Biochemist: The target is D-aminoacyl-tRNA deacylase, which removes D-amino acids from mischarged tRNAs. The binder is a nanobody, numbered sequentially rather than by an antibody scheme.

Target sequence: MRAVIQRVRAAKVTVLDELVSSIGPGLCVLVGIKCSDTTTDVEYLVRKILALRLFEDEGKRWQKSVKDLQLDILCVSQFTLYHRLKGNKPDFSAAMKGEDANQLYNHFLDRLRQSYDASKIQDGKFGAYMQVHIENDGPVTIELESPQPKHSEECVDK

Starting nanobody: QVQLVESGGGLVQAGGSLRLSCAASGFTFSILRGHWYRQAPGKEREWVAAINFATGSTHYADSVKGRFTISRDNAKNTVYLQMNSLKPEDTAVYYCNVKAADLWRPVEEYWGQGTQVTVSA

Modelled complex:
């Protein structure tokens, strides 16, 4: 399970020019789900997202987490984080698909809400074509991946 | 002026039902999220339920899951909380919380004044 975390001054999602979600200062998190991911991978990302010290305290950098400052988090599902590049056409066969991906993504959001504050967790619209507006503050961008087993199972197509 | 008007509270017997409403008016921008919170005497305020107005996505605290249903009416700028199978432990002041924004302005948060819910044994 992968995440790209950006510290933002503001972020928002629109679908067909309609505003779906909007946050002020906080984190924008792009989340990719691998075909073999489980709830164990969810728990790793939830813990890291909430604990990473990406904010200042009294002029000192890297002191406070998003949870310490009680700031908002906007999550957006991004299956393209699980790409393979043999040529210039990316292959996304490693990404979890369909309803299984939707269910694990919603579980991830529920775990964030339970571990933090449900009023501070926003999302996009799963499976929709979205415009994601990101005003990165810094910039600050962190890549995460959950611990991978040495021998990952292959995805089973339906 | 933005106003949140809560209604539907009252006294009910255990196992009964109530429907809370929170009507929002005076907005020049869109409601994105509706929330219900509650505060029992001598306790800290706790989150109960949330709804995204654009997608209709809903979320609940474990203590109310399966008994409470949050809903919205986008045309009326109203958030609802249907409370079924009420228990004495659900006795609290229930607060509406609304977050609103447009494409250009930062998100703003608004709170209602609260409505009392009392569940008798």
């Amino acid at each position: 399970m992968r995440a790209v975390i950006q510290r933002v001054r503001a972020a928002k999602v629109t679908v067909l020019d309609e505003l779906v979600s909007s946050i002020g200062p906080g984190l924008c998190v792009l989340v990719g789900i691998k075909c073999s991911d489980t709830t164990t991978d969810v728990e790793y990302l939830v813990r890291k997202i909430l604990a990473l010290r990406l904010f200042e305290d009294e002029g000192k950098r890297w002191q406070k987490s998003v949870k310490d400052l009680q700031l908002d988090i906007l999550c957006v599902s991004q299956f393209t984080l699980y790409h393979r590049l043999k040529g210039n056409k990316p292959d996304f066969s490693a990404a979890m698909k369909g309803e299984d991906a939707n269910q694990l993504y919603n579980h991830f959001l529920d775990r964030l809400r339970q571990s933090y504050d449900a009023s501070k967790i926003q999302d996009g619209k799963f499976g929709a074509y979205m415009q994601v507006h990101i005003e990165n503050d810094g910039p600050v961008t962190i890549e995460l991946e959950s611990p991978q087993p040495k021998h990952s199972e292959e995805c089973v197509d339906k | 002026q933005v106003q949140l008007v809560e209604s539907g509270g009252g006294l009910v017997q255990a196992g009964g039902s109530l429907r809370l409403s929170c009507a929002a008016s005076g907005f020049t921008f869109s409601i994105l999220r509706g929330h219900w919170y509650r505060q029992a005497p001598g306790k800290e305020r706790e989150w109960v339920a949330a709804i995204n107005f654009a997608t209709g996505s809903t979320h609940y605290a474990d203590s109310v899951k399966g008994r409470f249903t949050i809903s919205r009416d986008n045309a009326k700028n109203t958030v609802y909380l249907q409370m079924n199978s009420l228990k004495p432990e659900d006795t609290a002041v229930y607060y509406c919380n609304v977050k609103a924004a447009d494409l250009w302005r930062p998100v703003e948060e608004y709170w209602g004044q609260g409505t009392q819910v009392t569940v008798s044994a």

Where is the site?

Structural biologist: It spans the target's strand residues around Leu19 to Ile23, Asp72 and Gln122, and a helical stretch around Arg113 to Ser119. All structures and outcomes here are computed predictions, not measurements.

Biochemist: Would changing the binder's Arg33 to Gly and Asp102 to Val strengthen its grip?

Structural biologist: No, the predicted grip weakens. Arg33 in CDR1 rests against the target's Gln122, while Asp102 in CDR3 grazes its Leu19. The new design has no reliable placement, and neither change can be blamed alone. We keep the start.

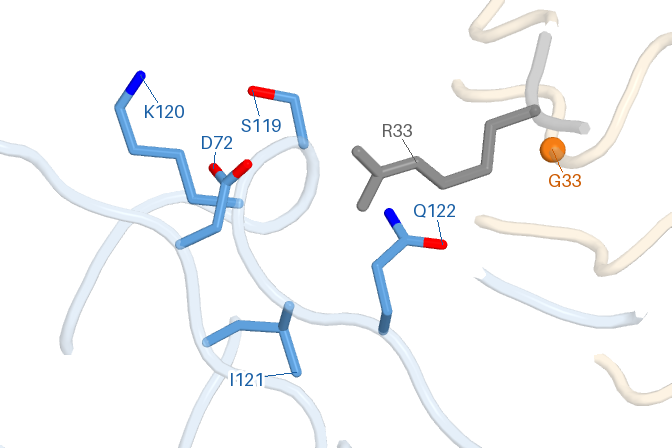
Arg33 to Gly near the target's Gln122, with the old side chain gray, the new orange and target residues blue. Here and below, any dashes link polar atoms that lie close in one sampled model; some don't hold up in repeat predictions, and the text doesn't count them.

Biochemist: What happens with Thr55 to Ala in CDR2?

Structural biologist: Predicted binding deteriorates sharply. Thr55 lies against the target's Lys125, and with alanine the binder finds no convincing position. The trimmed side chain may lose useful packing, though that hardly explains so large a drop.

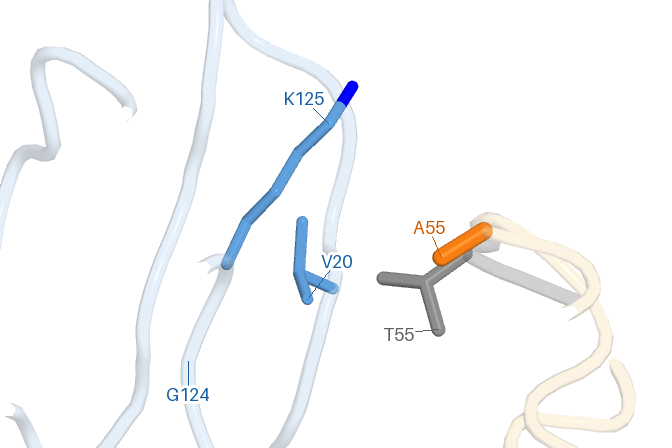
Thr55 to Ala, with the target's Val20 and Lys125.

Biochemist: Is His59 to Lys, also in CDR2, beneficial, detrimental or neutral?

Structural biologist: Strongly detrimental, as modelled. His59 packs against and hydrogen-bonds to the target's Arg113. Lysine leaves the complex uncertain, plausibly because the positive charges repel.

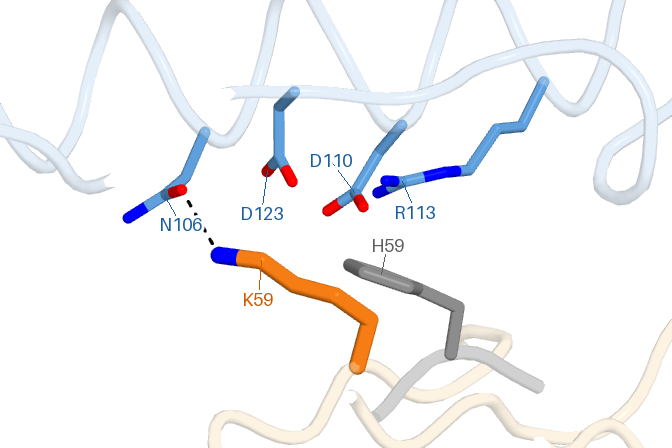
His59 to Lys, with the target's Asp110 and Arg113.

Biochemist: Would Leu32 to Ile with Lys99 to Arg make the binder better?

Structural biologist: Probably, yes. In CDR1, Ile32 keeps leucine's packing on the target's Leu19, Ser21 and Ser22. In CDR3, Arg99 keeps the salt bridge to the target's Asp72 and the hydrogen bond to its Ser119 backbone. The binder's Val107 gains contact with Ile23, although Arg99 and Arg33 now approach the target's positive Lys120 and Arg113, respectively. The credit cannot be divided, and both changes enter the running best.

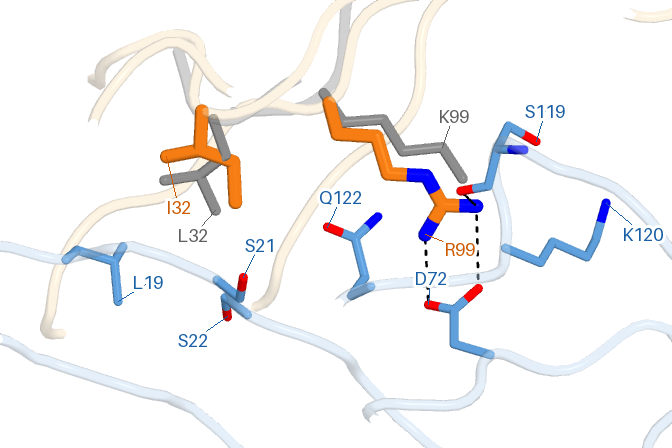
Leu32 to Ile and Lys99 to Arg, with the target's Leu19, Ser22 and Asp72.

Biochemist: Does Arg33 to Asn reduce the binder's hold?

Structural biologist: No, the predicted hold becomes firmer. Arg33 forms a salt bridge with the target's Asp123 but sits near its Arg113. Asparagine gives up both and hydrogen-bonds to Gln122. Relief from repulsion, together with that bond, may outweigh the lost bridge. Asn33 joins the running best.

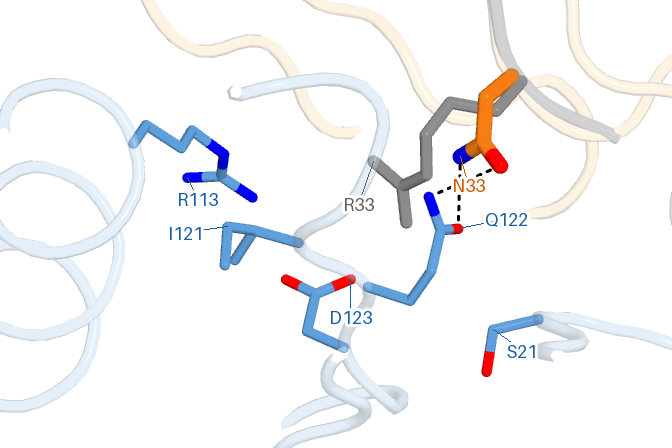
Arg33 to Asn, with the target's Arg113, Gln122 and Asp123.

Biochemist: With Leu103 to Asp in CDR3, would it hold more firmly?

Structural biologist: No, less firmly, by prediction. The backbone hydrogen bond to the target's Lys12 survives, but packing on Leu19 goes. The binder's Ile32 also leaves Ser21 and Ser22, while its Ala54 picks up Glu18. A carboxylate seems a poor partner for the greasy Leu19.

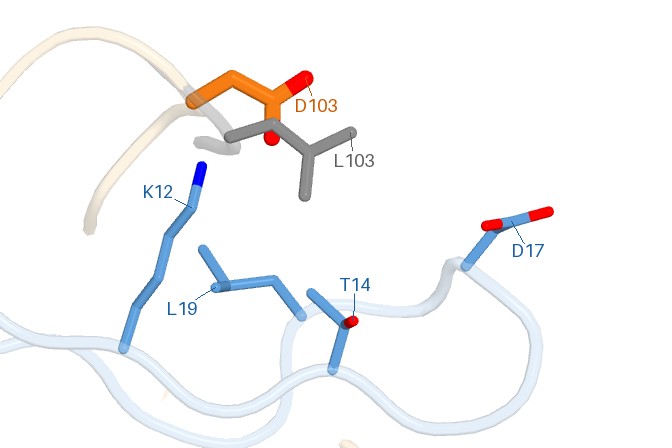
Leu103 to Asp, with the target's Lys12 and Leu19.

Biochemist: Would His59 to Gln strengthen the grip?

Structural biologist: No, modelled binding stays roughly level. Glutamine still lies against the target's Arg113 but loses the hydrogen bond. That suggests the bond is dispensable, and that lysine's trouble is its charge. His59 stays.

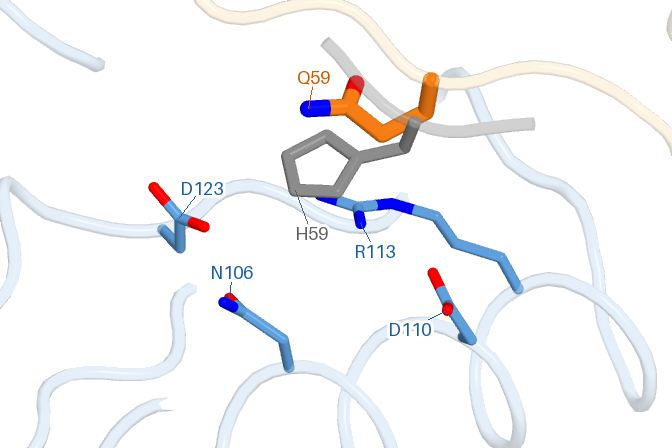
His59 to Gln, with the target's Asp110 and Arg113.

Biochemist: How does binding respond to Leu103 to Pro?

Structural biologist: It is predicted to deteriorate. Proline only brushes the target's Lys12, giving up the hydrogen bond and the Leu19 packing, and the binder's Ile32 again leaves Ser21 and Ser22. Both replacements point to the value of leucine's hydrophobic reach.

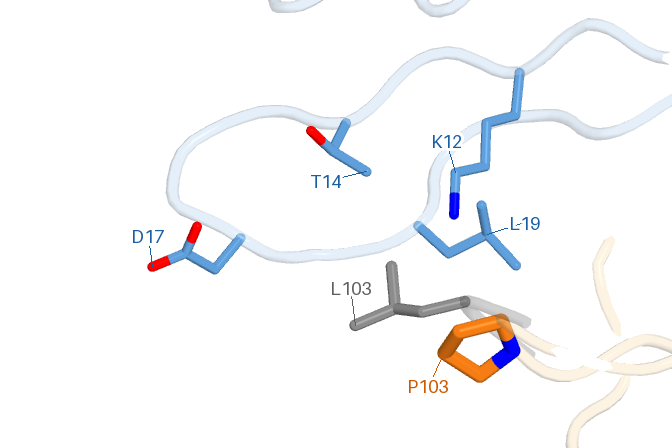
Leu103 to Pro, with the target's Lys12 and Leu19.

Biochemist: How would you label Asn33 to Glu with Glu109 to Gln?

Structural biologist: Detrimental, computationally. Glu33 still hydrogen-bonds to the target's Gln122, but Gln109 in CDR3 loses glutamate's bond to Ser119. New contacts from the binder's Ala54 to Glu18 and Arg99 to Gln122 do not make up for it. Either the lost bond or the new charge at 33 could be responsible.

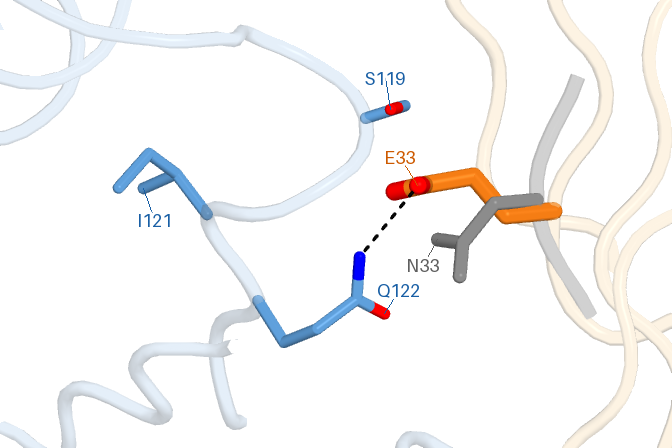
Asn33 to Glu, with the target's Ser119 and Gln122.

Biochemist: Would Asn33 to Ala with Val107 to Asn improve the design?

Structural biologist: Probably not; it looks worse. Ala33 cannot make the side-chain hydrogen bond to the target's Gln122. Asn107 in CDR3 keeps valine's packing on Ser22 and Ile23 and adds a bond to the Ser22 backbone. The cost may lie at 33, or in placing a polar group against Ile23.

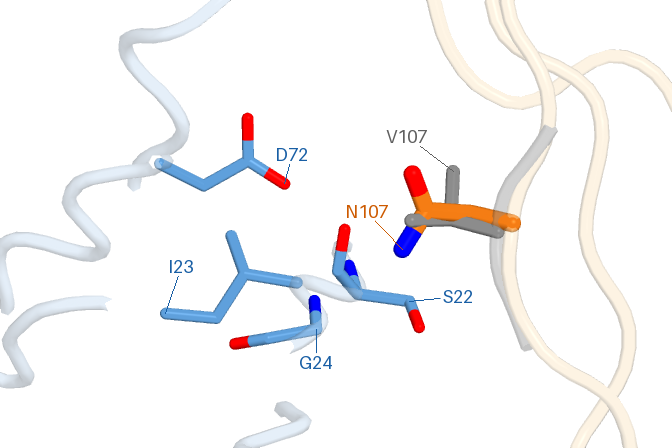
Val107 to Asn, with the target's Ser22 and Ile23.

Biochemist: Does Asn52 to Asp in CDR2 loosen the hold?

Structural biologist: Yes, the predicted hold is greatly reduced. Asn52 hydrogen-bonds to the target's Val20 backbone. Aspartate has a similar shape, but lacks the amide donor, loses that bond and brings negative charge near the target's Asp123. Both effects probably hurt.

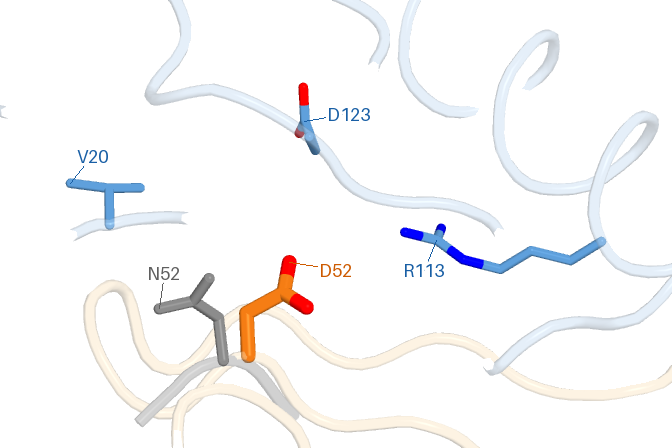
Asn52 to Asp, with the target's Val20 and Asp123.

Biochemist: Would Asn52 to Thr with Leu103 to Pro give a firmer hold?

Structural biologist: No, a far weaker one is expected. Thr52 scarcely reaches the target's Val20, losing the hydrogen bond. Pro103 keeps its backbone bond to Lys12 this time, but not the Leu19 packing. Since proline alone costs less, Asn52's bond probably matters even apart from charge.

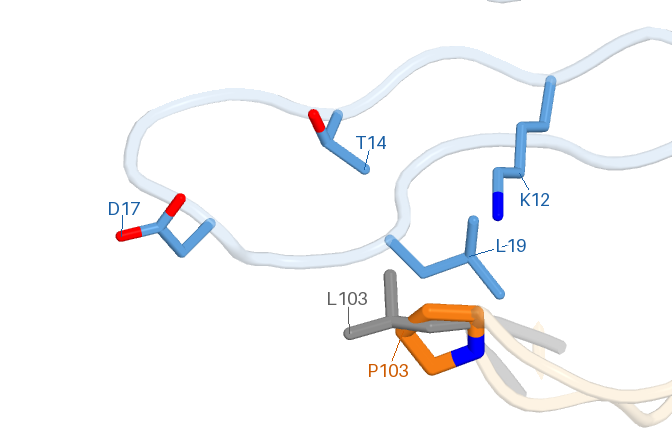
Leu103 to Pro, with the target's Lys12 and Leu19.

Biochemist: Would Ile32 to Pro tighten the grip?

Structural biologist: No, the modelled grip weakens severely. Ile32 covers the target's Leu19, Ser21 and Ser22, whereas the proline design has no dependable binding position. The ring may sacrifice packing or distort CDR1.

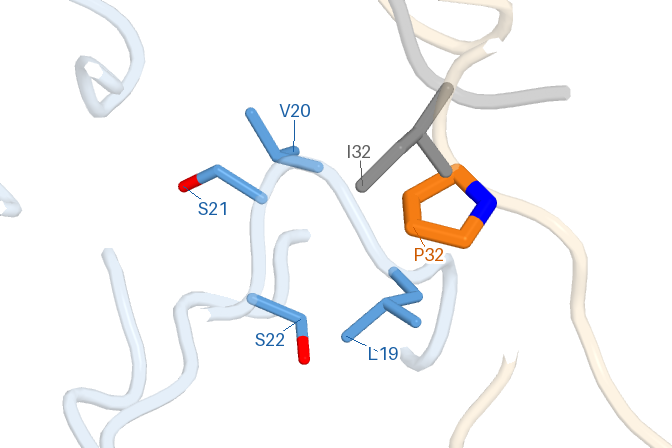
Ile32 to Pro, with the target's Leu19, Ser21 and Ser22.

Biochemist: What happens with His35 to Leu in CDR1?

Structural biologist: Binding probably stays level. Histidine sits against the target's Ser119; leucine does too and also reaches Ala118. The extra contact brings no evident benefit, so the running best stands.

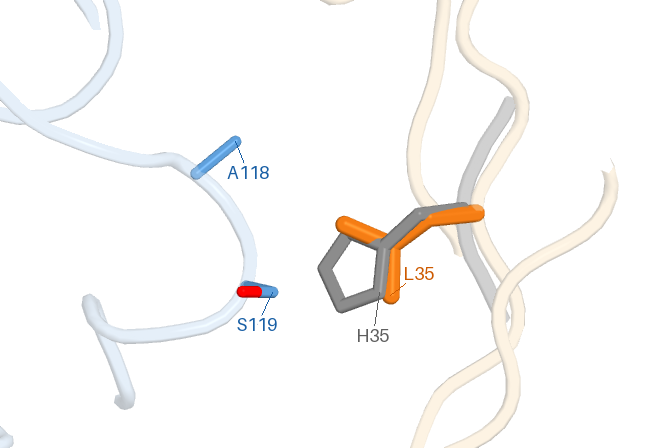
His35 to Leu, with the target's Ala118 and Ser119.

Biochemist: And which label fits His35 to Thr?

Structural biologist: Strongly beneficial, as predicted. Threonine still touches the target's Ser119, but the binder's framework gains contacts: Tyr37 packs on Asp117, and Trp47 meets Gln114 and hydrogen-bonds to the Arg113 backbone. Meanwhile its Ile32 leaves Ser21 and its Ala54 leaves Val20. A side chain smaller than histidine or leucine may let the framework settle closer to the helix. This becomes the running best.

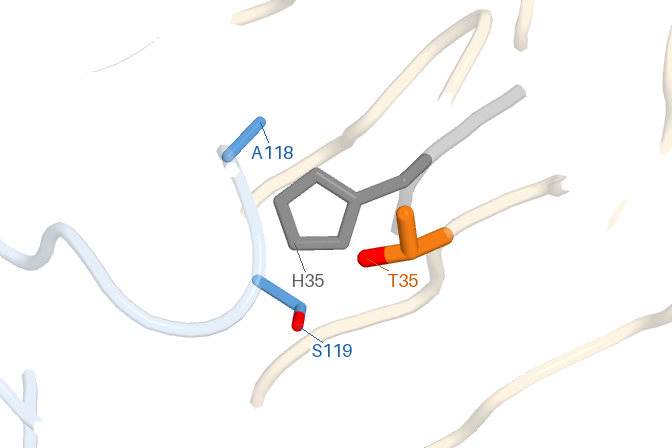
His35 to Thr, with the target's Ala118 and Ser119.

Biochemist: Would Arg99 to Glu make the binder better?

Structural biologist: Probably not; it looks far worse. Arg99 pairs with the target's Asp72, and with glutamate no trustworthy complex emerges. The reversal presumably turns attraction into repulsion.

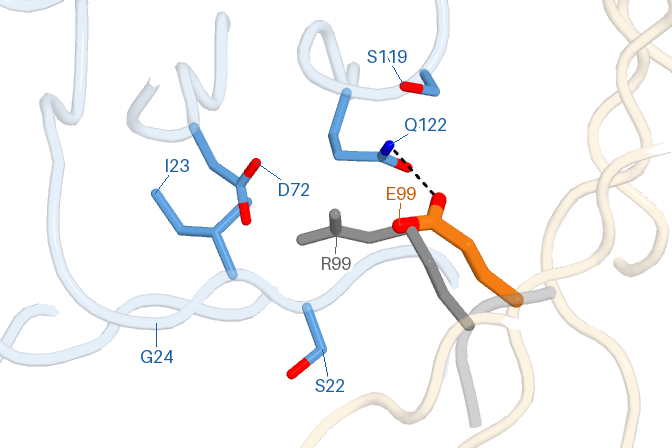
Arg99 to Glu, with the target's Asp72 and Ser119.

Biochemist: Which design is best overall?

Structural biologist: The one carrying Leu32 to Ile, Arg33 to Asn, His35 to Thr and Lys99 to Arg. It is predicted to bind far better than the start, with a confidently modelled interface.

Final sequence: QVQLVESGGGLVQAGGSLRLSCAASGFTFSIINGTWYRQAPGKEREWVAAINFATGSTHYADSVKGRFTISRDNAKNTVYLQMNSLKPEDTAVYYCNVRAADLWRPVEEYWGQGTQVTVSA

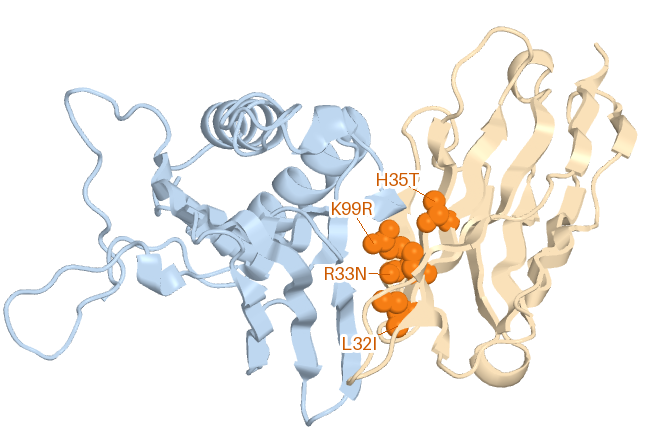
The final complex, with the target pale blue, the binder pale orange and side chains that differ from the start as orange spheres.

Biochemist: So what does this target want from a binder?

Structural biologist: Along the target's strands, the predictions favor a positive residue at binder position 99 for Asp72, and asparagines at 33 and 52 for Gln122 and the Val20 backbone. They favor hydrophobic packing from Ile32 on Ser22 and Leu103 on Leu19, with Val107 retained against Ile23.

At the helix, they favor a small threonine at 35, with the binder's Tyr37 and Trp47 lying along the target's Arg113 to Ser119. Histidine or glutamine at 59 suits Arg113, and the final framework also pairs Lys65 with the target's Asp110.

They argue against positive charge near Arg113, negative charge at binder positions 52, 99 or 103, proline at 32 or 103, and trimming Thr55 to alanine.